Q: A lysine on the target, a bacterial KfrA N-terminal DNA-binding domain-containing protein, lies among tyrosines and acidic side chains from an antibody Fv.

The target sequence is: MTSQRPTTLERAYQLAREGRCRTVSDIKQALSSEGYDRLQDALYGPKLSADLRKLCREHYVAASGEPAAE

The starting Fv is: VH: EVQLQESGPSLVKPSQTLSLTCSVTGDSVTNHVWSWIRKFPGNKLEYMGYISVIGTIDYHPSLKSRISITRDTSKNQYYLQLNSVTTEDTATYYCARDNYGYWGQGTSVTVSS VL: DIVLTQSPATLSVTPGDSVSLSCRASQSVSNNFHWYQQKSHESPRLLIKYATTLMSGIPSRFSGSGSGTDFTLSINSVETEDFGMYFCQQETVDSDTFGGGTKLEIK

In silico complex, binder last:
């Protein structure tokens, strides 16, 4: 059994691509529920947030048929 | 442990293209945001541009017409290309990972005839 | 375009002195504001991220404060290893800029 799991950043991108998160706030909420902490360290930069917002817009709309939120 | 290392020429003639490579170990160039930053004589630092996890690219507006940043995921490298250089481009060039907690050692580039 | 103005340009102190380095932004910036140290012939080292968060391995004598347009790096009881250049940096959606630096030197 491996003790390795994705880093907070890796998991954030997985969540964004899975199509269940509409916003970066949804990603943060999911990360908290999965036991990740120190989200400010991983997710608060503007360049990373822009990526995550783009992924949410692309995948959430495709998965749910609703427009992605900003 | 994450390590970055710049490589490329130390001397470039005016009007030529400067090409630099950042080799990354301990992380993937498809993780995080990867930037180029330069330090001029006189200790002024200038952000040049980045490439993101999903391949989004952004450039400092003053460089936009002549800069290119690319990556090669199979080599775990990313690149800077700066066209039409002048002596004003003489600087130490750094690659860095966003939040700039990891920097390469820097490579000194002189633009001179 | 957001300009960061660092003051003073040079600060001459004796080891043991406590000092504050100022960085002022031309317009309000978010907490995406960071402090770096650079010694001769070395790469910059991130000291403080997000205005106040001390990086792992940085001595507790360093601290950051401020928000909006006015930011301060404080060093309690300067040690000889602390001499060098200090830079502030901010990033927003449209901007990523560094201050002009403060040289901390021995008196």
């Amino acid at each position: 059994m491996t003790s390795q799991r994705p880093t907070t950043l890796e998991r954030a991108y997985q969540l964004a691509r899975e199509g269940r998160c509409r916003t970066v706030s949804d990603i943060k909420q999911a990360l908290s529920s999965e036991g990740y902490d120190r989200l400010q360290d991983a997710l608060y930069g503007p360049k990373l947030s822009a990526d995550l917002r783009k992924l949410c817009r692309e995948h959430y709309v495709a998965a749910s048929g609703e427009p992605a939120a900003e | 442990e994450v390590q970055l290392q710049e490589s490329g020429p130390s001397l470039v003639k005016p009007s030529q293209t400067l090409s630099l490579t950042c080799s990354v170990t301990g992380d993937s160039v498809t993780n995080h945001v990867w930037s180029w930053i330069r330090k001029f004589p006189g200790n002024k630092l200038e952000y040049m541009g980045y490439i993101s996890v999903i391949g989004t690219i952004d450039y400092h507006p003053s460089l936009k017409s002549r800069i290119s940043i690319t990556r090669d995921t199979s080599k775990n490298q990313y690149y800077l290309q700066l066209n039409s250089v002048t002596t004003e481009d003489t600087a130490t060039y750094y690659c860095a990972r966003d939040n700039y907690g990891y920097w390469g050692q820097g490579t000194s580039v002189t633009v001179s005839s | 375009d957001i300009v960061l103005t660092q003051s003073p340009a040079t600060l001459s102190v004796t080891p043991g002195d406590s000092v504050s380095l100022s960085c002022r932004a031309s317009q309000s910036v978010s907490n995406n504001f960071h402090w770096y140290q650079q010694k001769s012939h070395e790469s910059p080292r991130l000291l403080i991220k997000y205005a106040t968060t001390l990086m792992s391995g940085i001595p507790s004598r360093f601290s950051g404060s401020g928000s909006g347009t006015d930011f301060t790096l404080s060093i309690n009881s300067v040690e000889t290893e602390d001499f060098g250049m200090y830079f502030c940096q901010q990033e927003t959606v449209d901007s990523d800029t560094f201050g002009g630096g403060t040289k901390l030197e021995i008196k």

How should I read the structures and outcomes?

A: All of them are computed predictions, and none is a laboratory measurement. H: and L: mark the binder's heavy and light chains, each numbered sequentially. Residues without a prefix, such as that lysine, K47, belong to the target. Each design is built on the baseline, the best so far, and compared with it.

Q: Does H:N31→G disrupt association with the target?

A: No, association is predicted to improve, and this becomes the baseline. The asparagine in CDR-H1 hydrogen-bonds to E10, whereas glycine only grazes L9. The contacts don't explain the gain, though glycine may let the loop settle more comfortably.

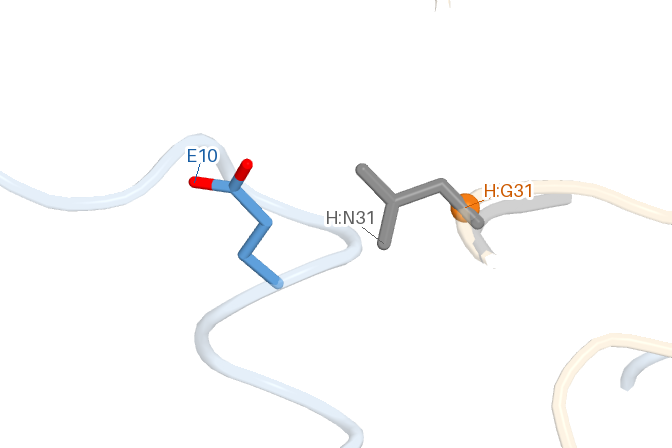
H:N31→G is shown near E10, with the old side chain in gray, the new one in orange and target residues in blue. These views use one predicted model apiece and draw its polar contacts as dashes; the description keeps to bonds found in a majority of the models.

Q: Do H:H32→D and H:S52→T together raise, lower or preserve binding?

A: They lower predicted binding sharply. Aspartate in CDR-H1 rests against L9 as histidine does. Threonine in CDR-H2 keeps serine's hydrogen bond to D51 and also packs against it, while L:Y50 gains contact with Y44. These contacts don't account for the drop, and neither edit can be singled out.

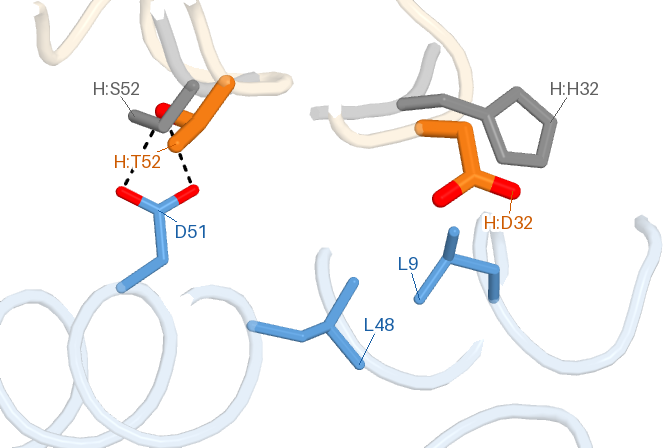
H:H32→D and H:S52→T are shown with L9, L48 and D51.

Q: What affinity change is expected for H:S52→E?

A: A large predicted decrease. Serine's hydroxyl bonds to D51, but with glutamate the complex has no reliable modelled arrangement. A longer, negative side chain probably both crowds and repels that aspartate.

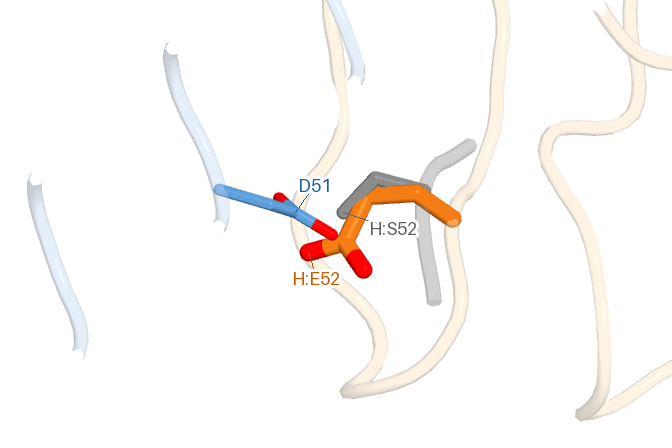
The H:S52→E variant is laid onto the earlier design's pose beside D51.

Q: Would L:N32→R with L:E91→R bind any differently from the baseline?

A: Yes, far more weakly in the prediction. L:N32 in CDR-L1 brushes P46, while L:E91 in CDR-L3 lies against P46 and forms a salt bridge with K47. With the arginines, the binder's placement becomes uncertain. Positive charge near K47 is a plausible cause, though the edits' effects can't be separated.

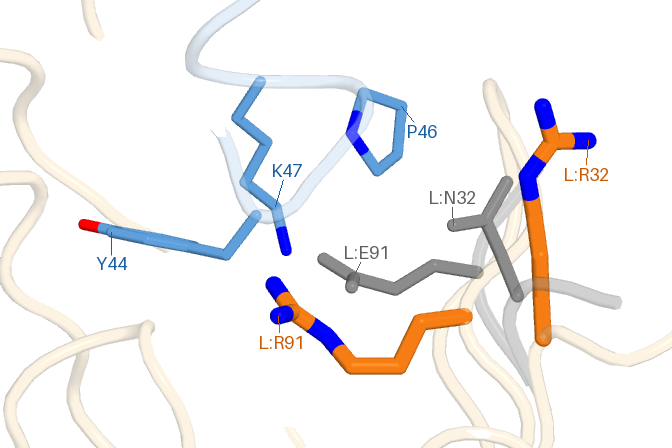
L:N32→R and L:E91→R are shown with Y44, P46 and K47.

Q: Does H:Y50→F disrupt association?

A: No, predicted association is essentially unaffected, so the baseline keeps tyrosine. Either ring in this CDR-H2 position packs against K47, and L:Y50 picks up contact with Y44. The ring seems to matter more than its hydroxyl, as suits a contact with lysine's hydrocarbon stem.

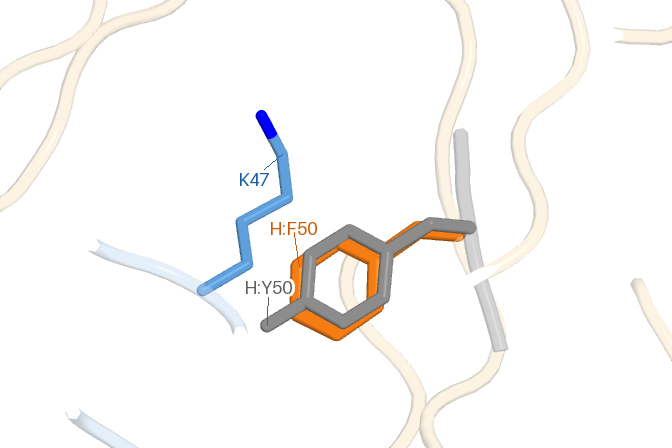
H:Y50→F is shown beside K47.

Q: Does H:S52→K raise, lower or preserve binding?

A: It greatly lowers predicted binding. Lysine might seem a natural partner for D51, yet serine's hydrogen bond gives way to a complex with no dependable pose. Since both charges fare badly, the likely problem is room for a long side chain.

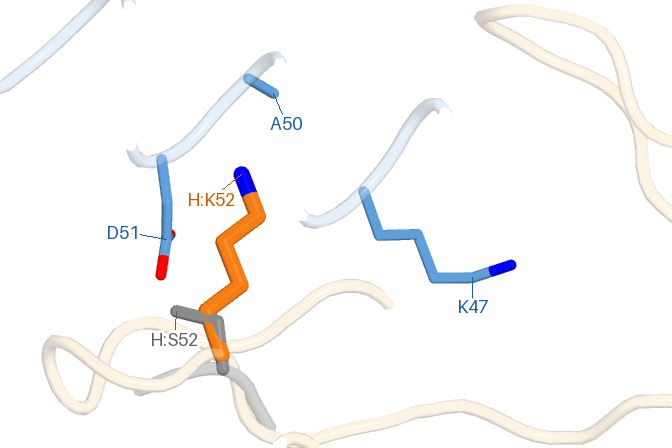
The H:S52→K variant is laid onto the earlier design's pose near K47, A50 and D51.

Q: What is the expected affinity change for H:V33→S?

A: A predicted decrease. This CDR-H1 valine nestles against K47 and L48, while serine makes no lasting contact. L:Y50 gains a hydrogen bond to the G45 backbone, but that apparently cannot replace the nonpolar packing.

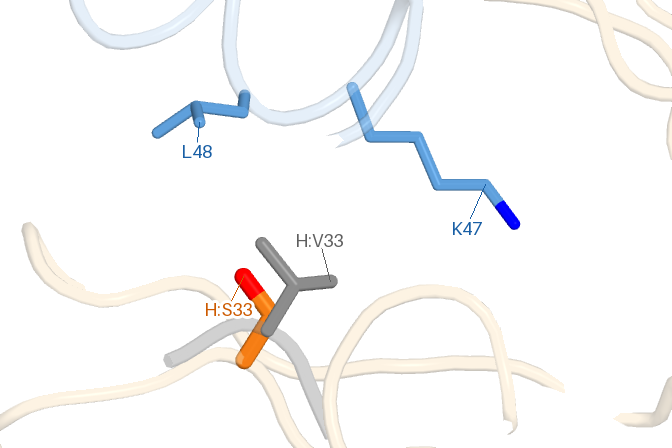
H:V33→S is shown with K47 and L48.

Q: Would H:V33→Q bind any differently from the baseline?

A: Yes, much more weakly, as modelled. Glutamine only skims Y13, K47 and L48. Although L:Y50 gains packing on Y44, the backbones of H:V53 and H:I54 lose their hydrogen bonds to D51. The longer polar side chain seems to unseat neighboring CDR-H2, so compact, nonpolar valine stays.

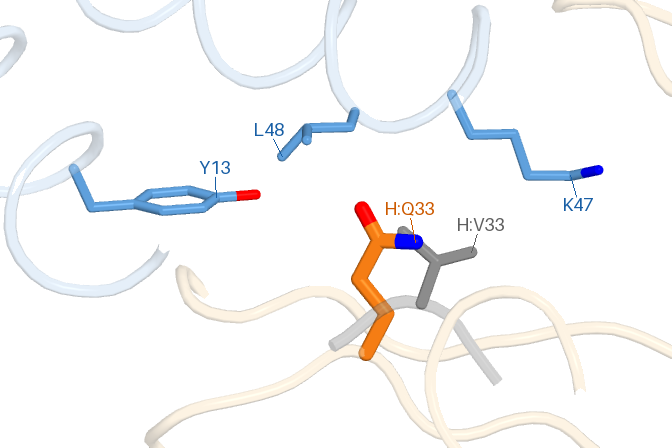
H:V33→Q is shown with Y13, K47 and L48.

Q: Does L:K49→E disrupt association?

A: Yes, association is predicted to weaken. This framework lysine forms a salt bridge with D41, and glutamate has no stable contact with the target. Reversing the charge probably turns an attraction into a repulsion.

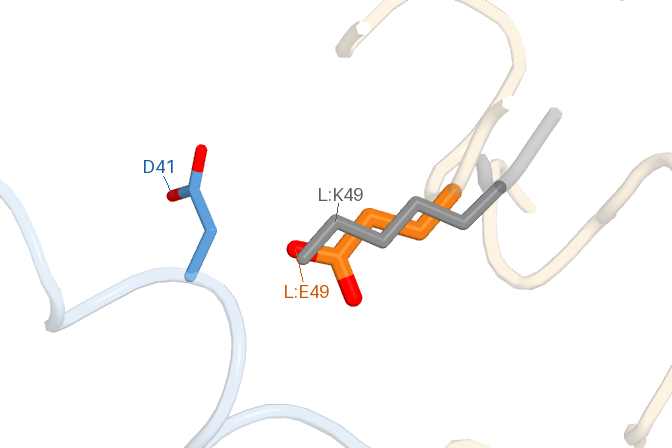
L:K49→E is shown near D41.

Q: Does L:E91→T raise, lower or preserve binding?

A: It lowers predicted binding. Glutamate's salt bridge to K47 disappears, and its packing on P46 fades to a light touch. Threonine is shorter and neutral, so this result, like the arginine design, suggests that the position needs an acid that reaches K47.

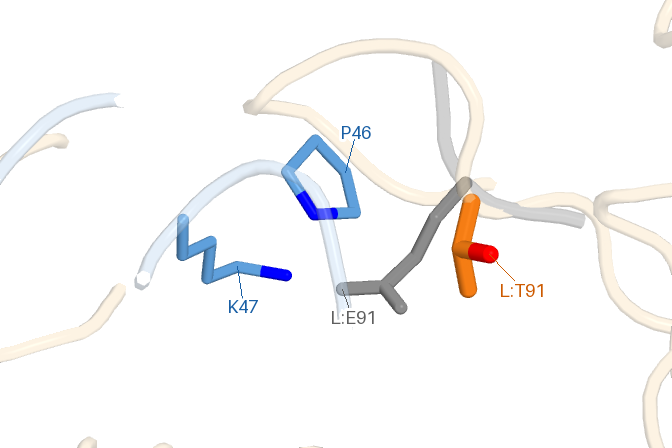
L:E91→T is shown with P46 and K47.

Q: What affinity change is expected for H:N99→D?

A: A predicted increase, making this the new baseline. The CDR-H3 asparagine hardly meets G45, whereas aspartate packs against Y44. H:H32 also gains a hydrogen bond to Y44, and H:D98 packs against K47. The new acid forms no salt bridge itself, so it may help by seating the heavy-chain loops more closely.

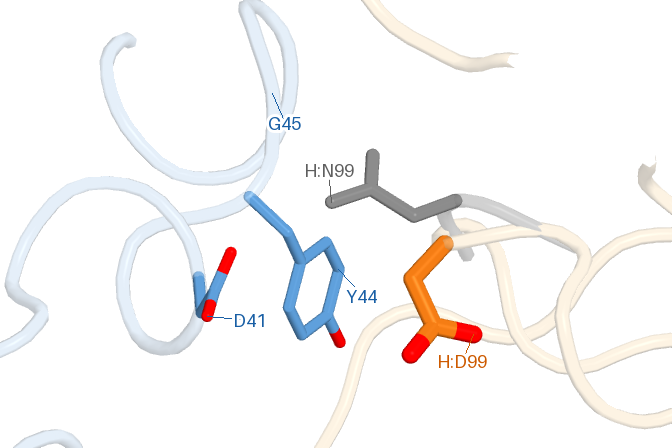
H:N99→D is shown with D41, Y44 and G45.

Q: Would L:Y50→R with L:D96→N bind any differently from the baseline?

A: No, essentially no differently in the prediction, and neither edit is kept. In CDR-L2, tyrosine hydrogen-bonds to the backbones of Q40 and Y44. Arginine gives that up, still packs on Q40, and forms a salt bridge with D41. In CDR-L3, asparagine loses aspartate's salt bridge to K47 and only brushes it. A gain may offset a loss, but the pair cannot establish that.

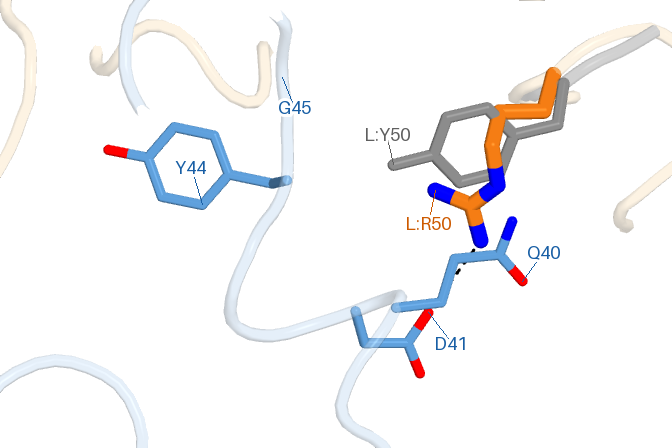
L:Y50→R is shown with Q40, D41, Y44 and G45.

Q: Do L:T92→L and L:V93→L disrupt association?

A: Yes, predicted association suffers. In CDR-L3, L:T92 lightly touches P46 and K47, and L:V93 packs on A50. The leucine at L:92 makes no consistent contact, and the one at L:93 merely grazes P46. L:Y50 also loses its hydrogen bond to the Q40 backbone. The larger side chains may fit this edge poorly, though either could be responsible.

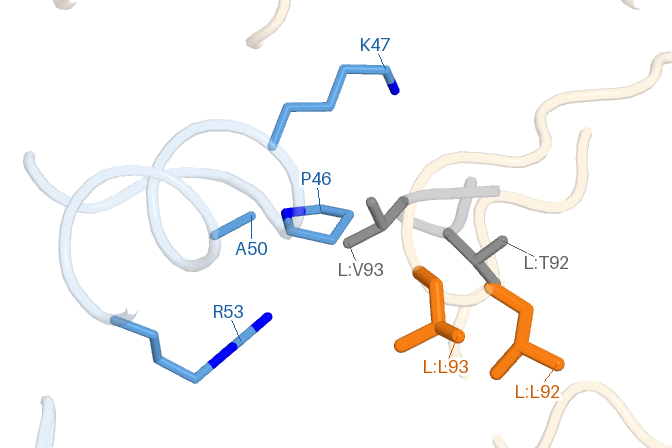
L:T92→L and L:V93→L are shown with P46, K47, A50 and R53.

Q: Does H:I54→F raise, lower or preserve binding?

A: It lowers predicted binding severely. This CDR-H2 isoleucine fits among Y13, D51, K54 and L55, with its backbone bonded to D51. Phenylalanine leaves no trustworthy pose to inspect. Both are hydrophobic, so the wide, rigid ring is probably the wrong shape for the space.

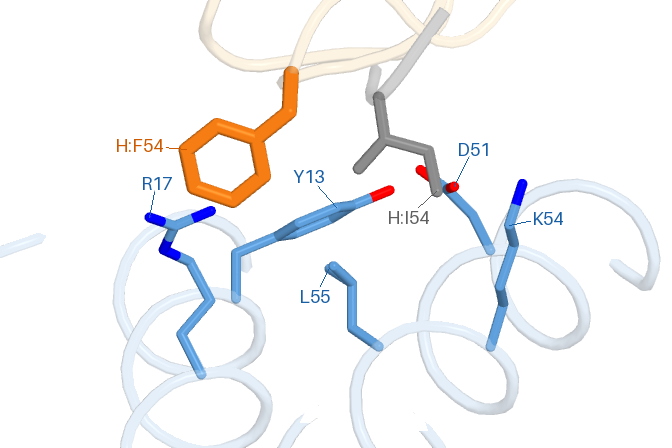
H:I54→F is shown with Y13, R17, D51, K54 and L55.

Q: What affinity change is expected for H:Y100→F with L:Y50→H?

A: A predicted increase, and both edits enter the baseline. In CDR-H3, either ring makes only glancing contact with K47. Histidine in CDR-L2 keeps the hydrogen bond to the Y44 backbone but lets go of Q40. Meanwhile, framework H:Y47 gains a hydrogen bond to K47, and L:N32 packs on P46. The smaller side chains may allow a closer fit, but neither edit can take the credit alone.

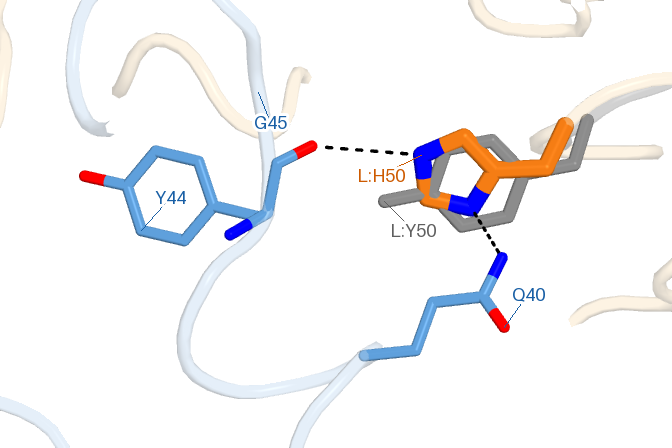
L:Y50→H is shown with Q40, Y44 and G45.

Q: Would H:D98→L bind any differently from the baseline?

A: Yes, it is predicted to bind far more weakly. This CDR-H3 aspartate packs against K47 and forms a salt bridge with it, while leucine holds no steady contact. Hydrogen bonds also vanish from H:Y47 to K47, and from H:H32 and the H:V33 backbone to Y44, although L:H50 gains packing on Y44. The acid appears to support the surrounding network as well as pairing with the lysine.

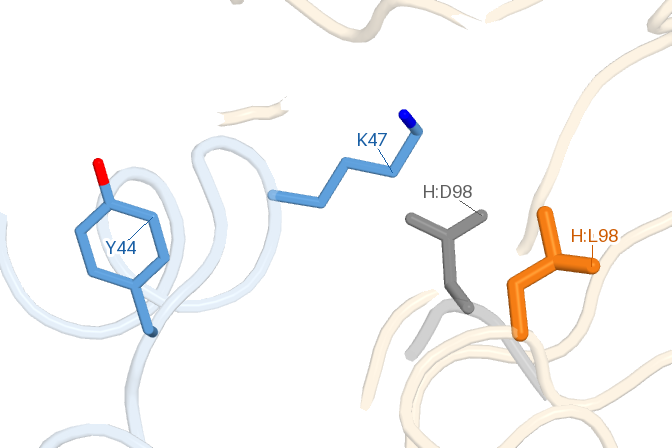
H:D98→L is shown with Y44 and K47.

Q: Does H:R97→D disrupt association?

A: Yes, the predicted disruption is large. This CDR-H3 arginine scarcely reaches Y44, and aspartate makes no sustained contact. Yet H:H32 and the H:V33 backbone lose their hydrogen bonds to Y44, and H:V33 slips off L48. New contacts from L:H50 to Y44 and the L:T92 backbone to K47 don't compensate. The arginine probably helps shape the heavy-chain loops.

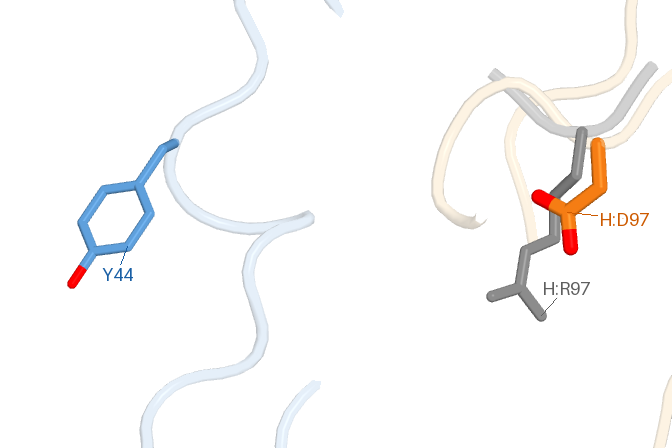
H:R97→D is shown near Y44.

Q: Which design comes out best overall?

A: The one carrying H:N31→G, H:N99→D, H:Y100→F and L:Y50→H. It is predicted to bind far better than the start, and its interface is modelled with confidence.

Its sequence is: VH: EVQLQESGPSLVKPSQTLSLTCSVTGDSVTGHVWSWIRKFPGNKLEYMGYISVIGTIDYHPSLKSRISITRDTSKNQYYLQLNSVTTEDTATYYCARDDFGYWGQGTSVTVSS VL: DIVLTQSPATLSVTPGDSVSLSCRASQSVSNNFHWYQQKSHESPRLLIKHATTLMSGIPSRFSGSGSGTDFTLSINSVETEDFGMYFCQQETVDSDTFGGGTKLEIK

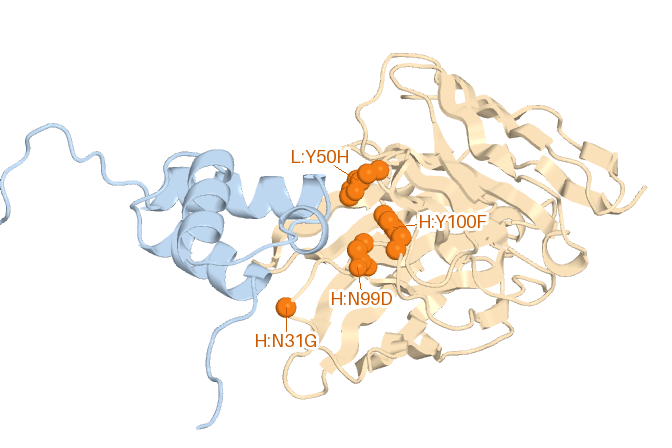
The whole final complex is shown with the target in pale blue, the binder in pale orange and side chains that differ from the start as orange spheres.

Q: What does this target want from a binder?

A: The predictions favor enclosing K47 with acids and nonpolar packing. H:D98 and L:E91 supply salt bridges worth keeping, joined by L:D96, whose separate value is unresolved. An aromatic ring at H:50 and compact valine at H:33 lie against the lysine, and H:Y47 hydrogen-bonds to it.

Around D51, they favor a small serine at H:52, isoleucine at H:54 and undisturbed backbone hydrogen bonds from CDR-H2. D41 calls for a positive partner at L:49. Y44 is engaged by H:H32, the H:V33 backbone, H:D99 and L:H50, with H:R97 apparently supporting the arrangement. Glycine is favored at H:31, and H:F100 is supported only in combination with L:H50.

The predictions argue against long charged side chains at H:52, polar ones at H:33, a bulky ring at H:54, paired leucines at L:92 and L:93, removing the charge at H:98 or L:91, and reversing it at L:49 or H:97.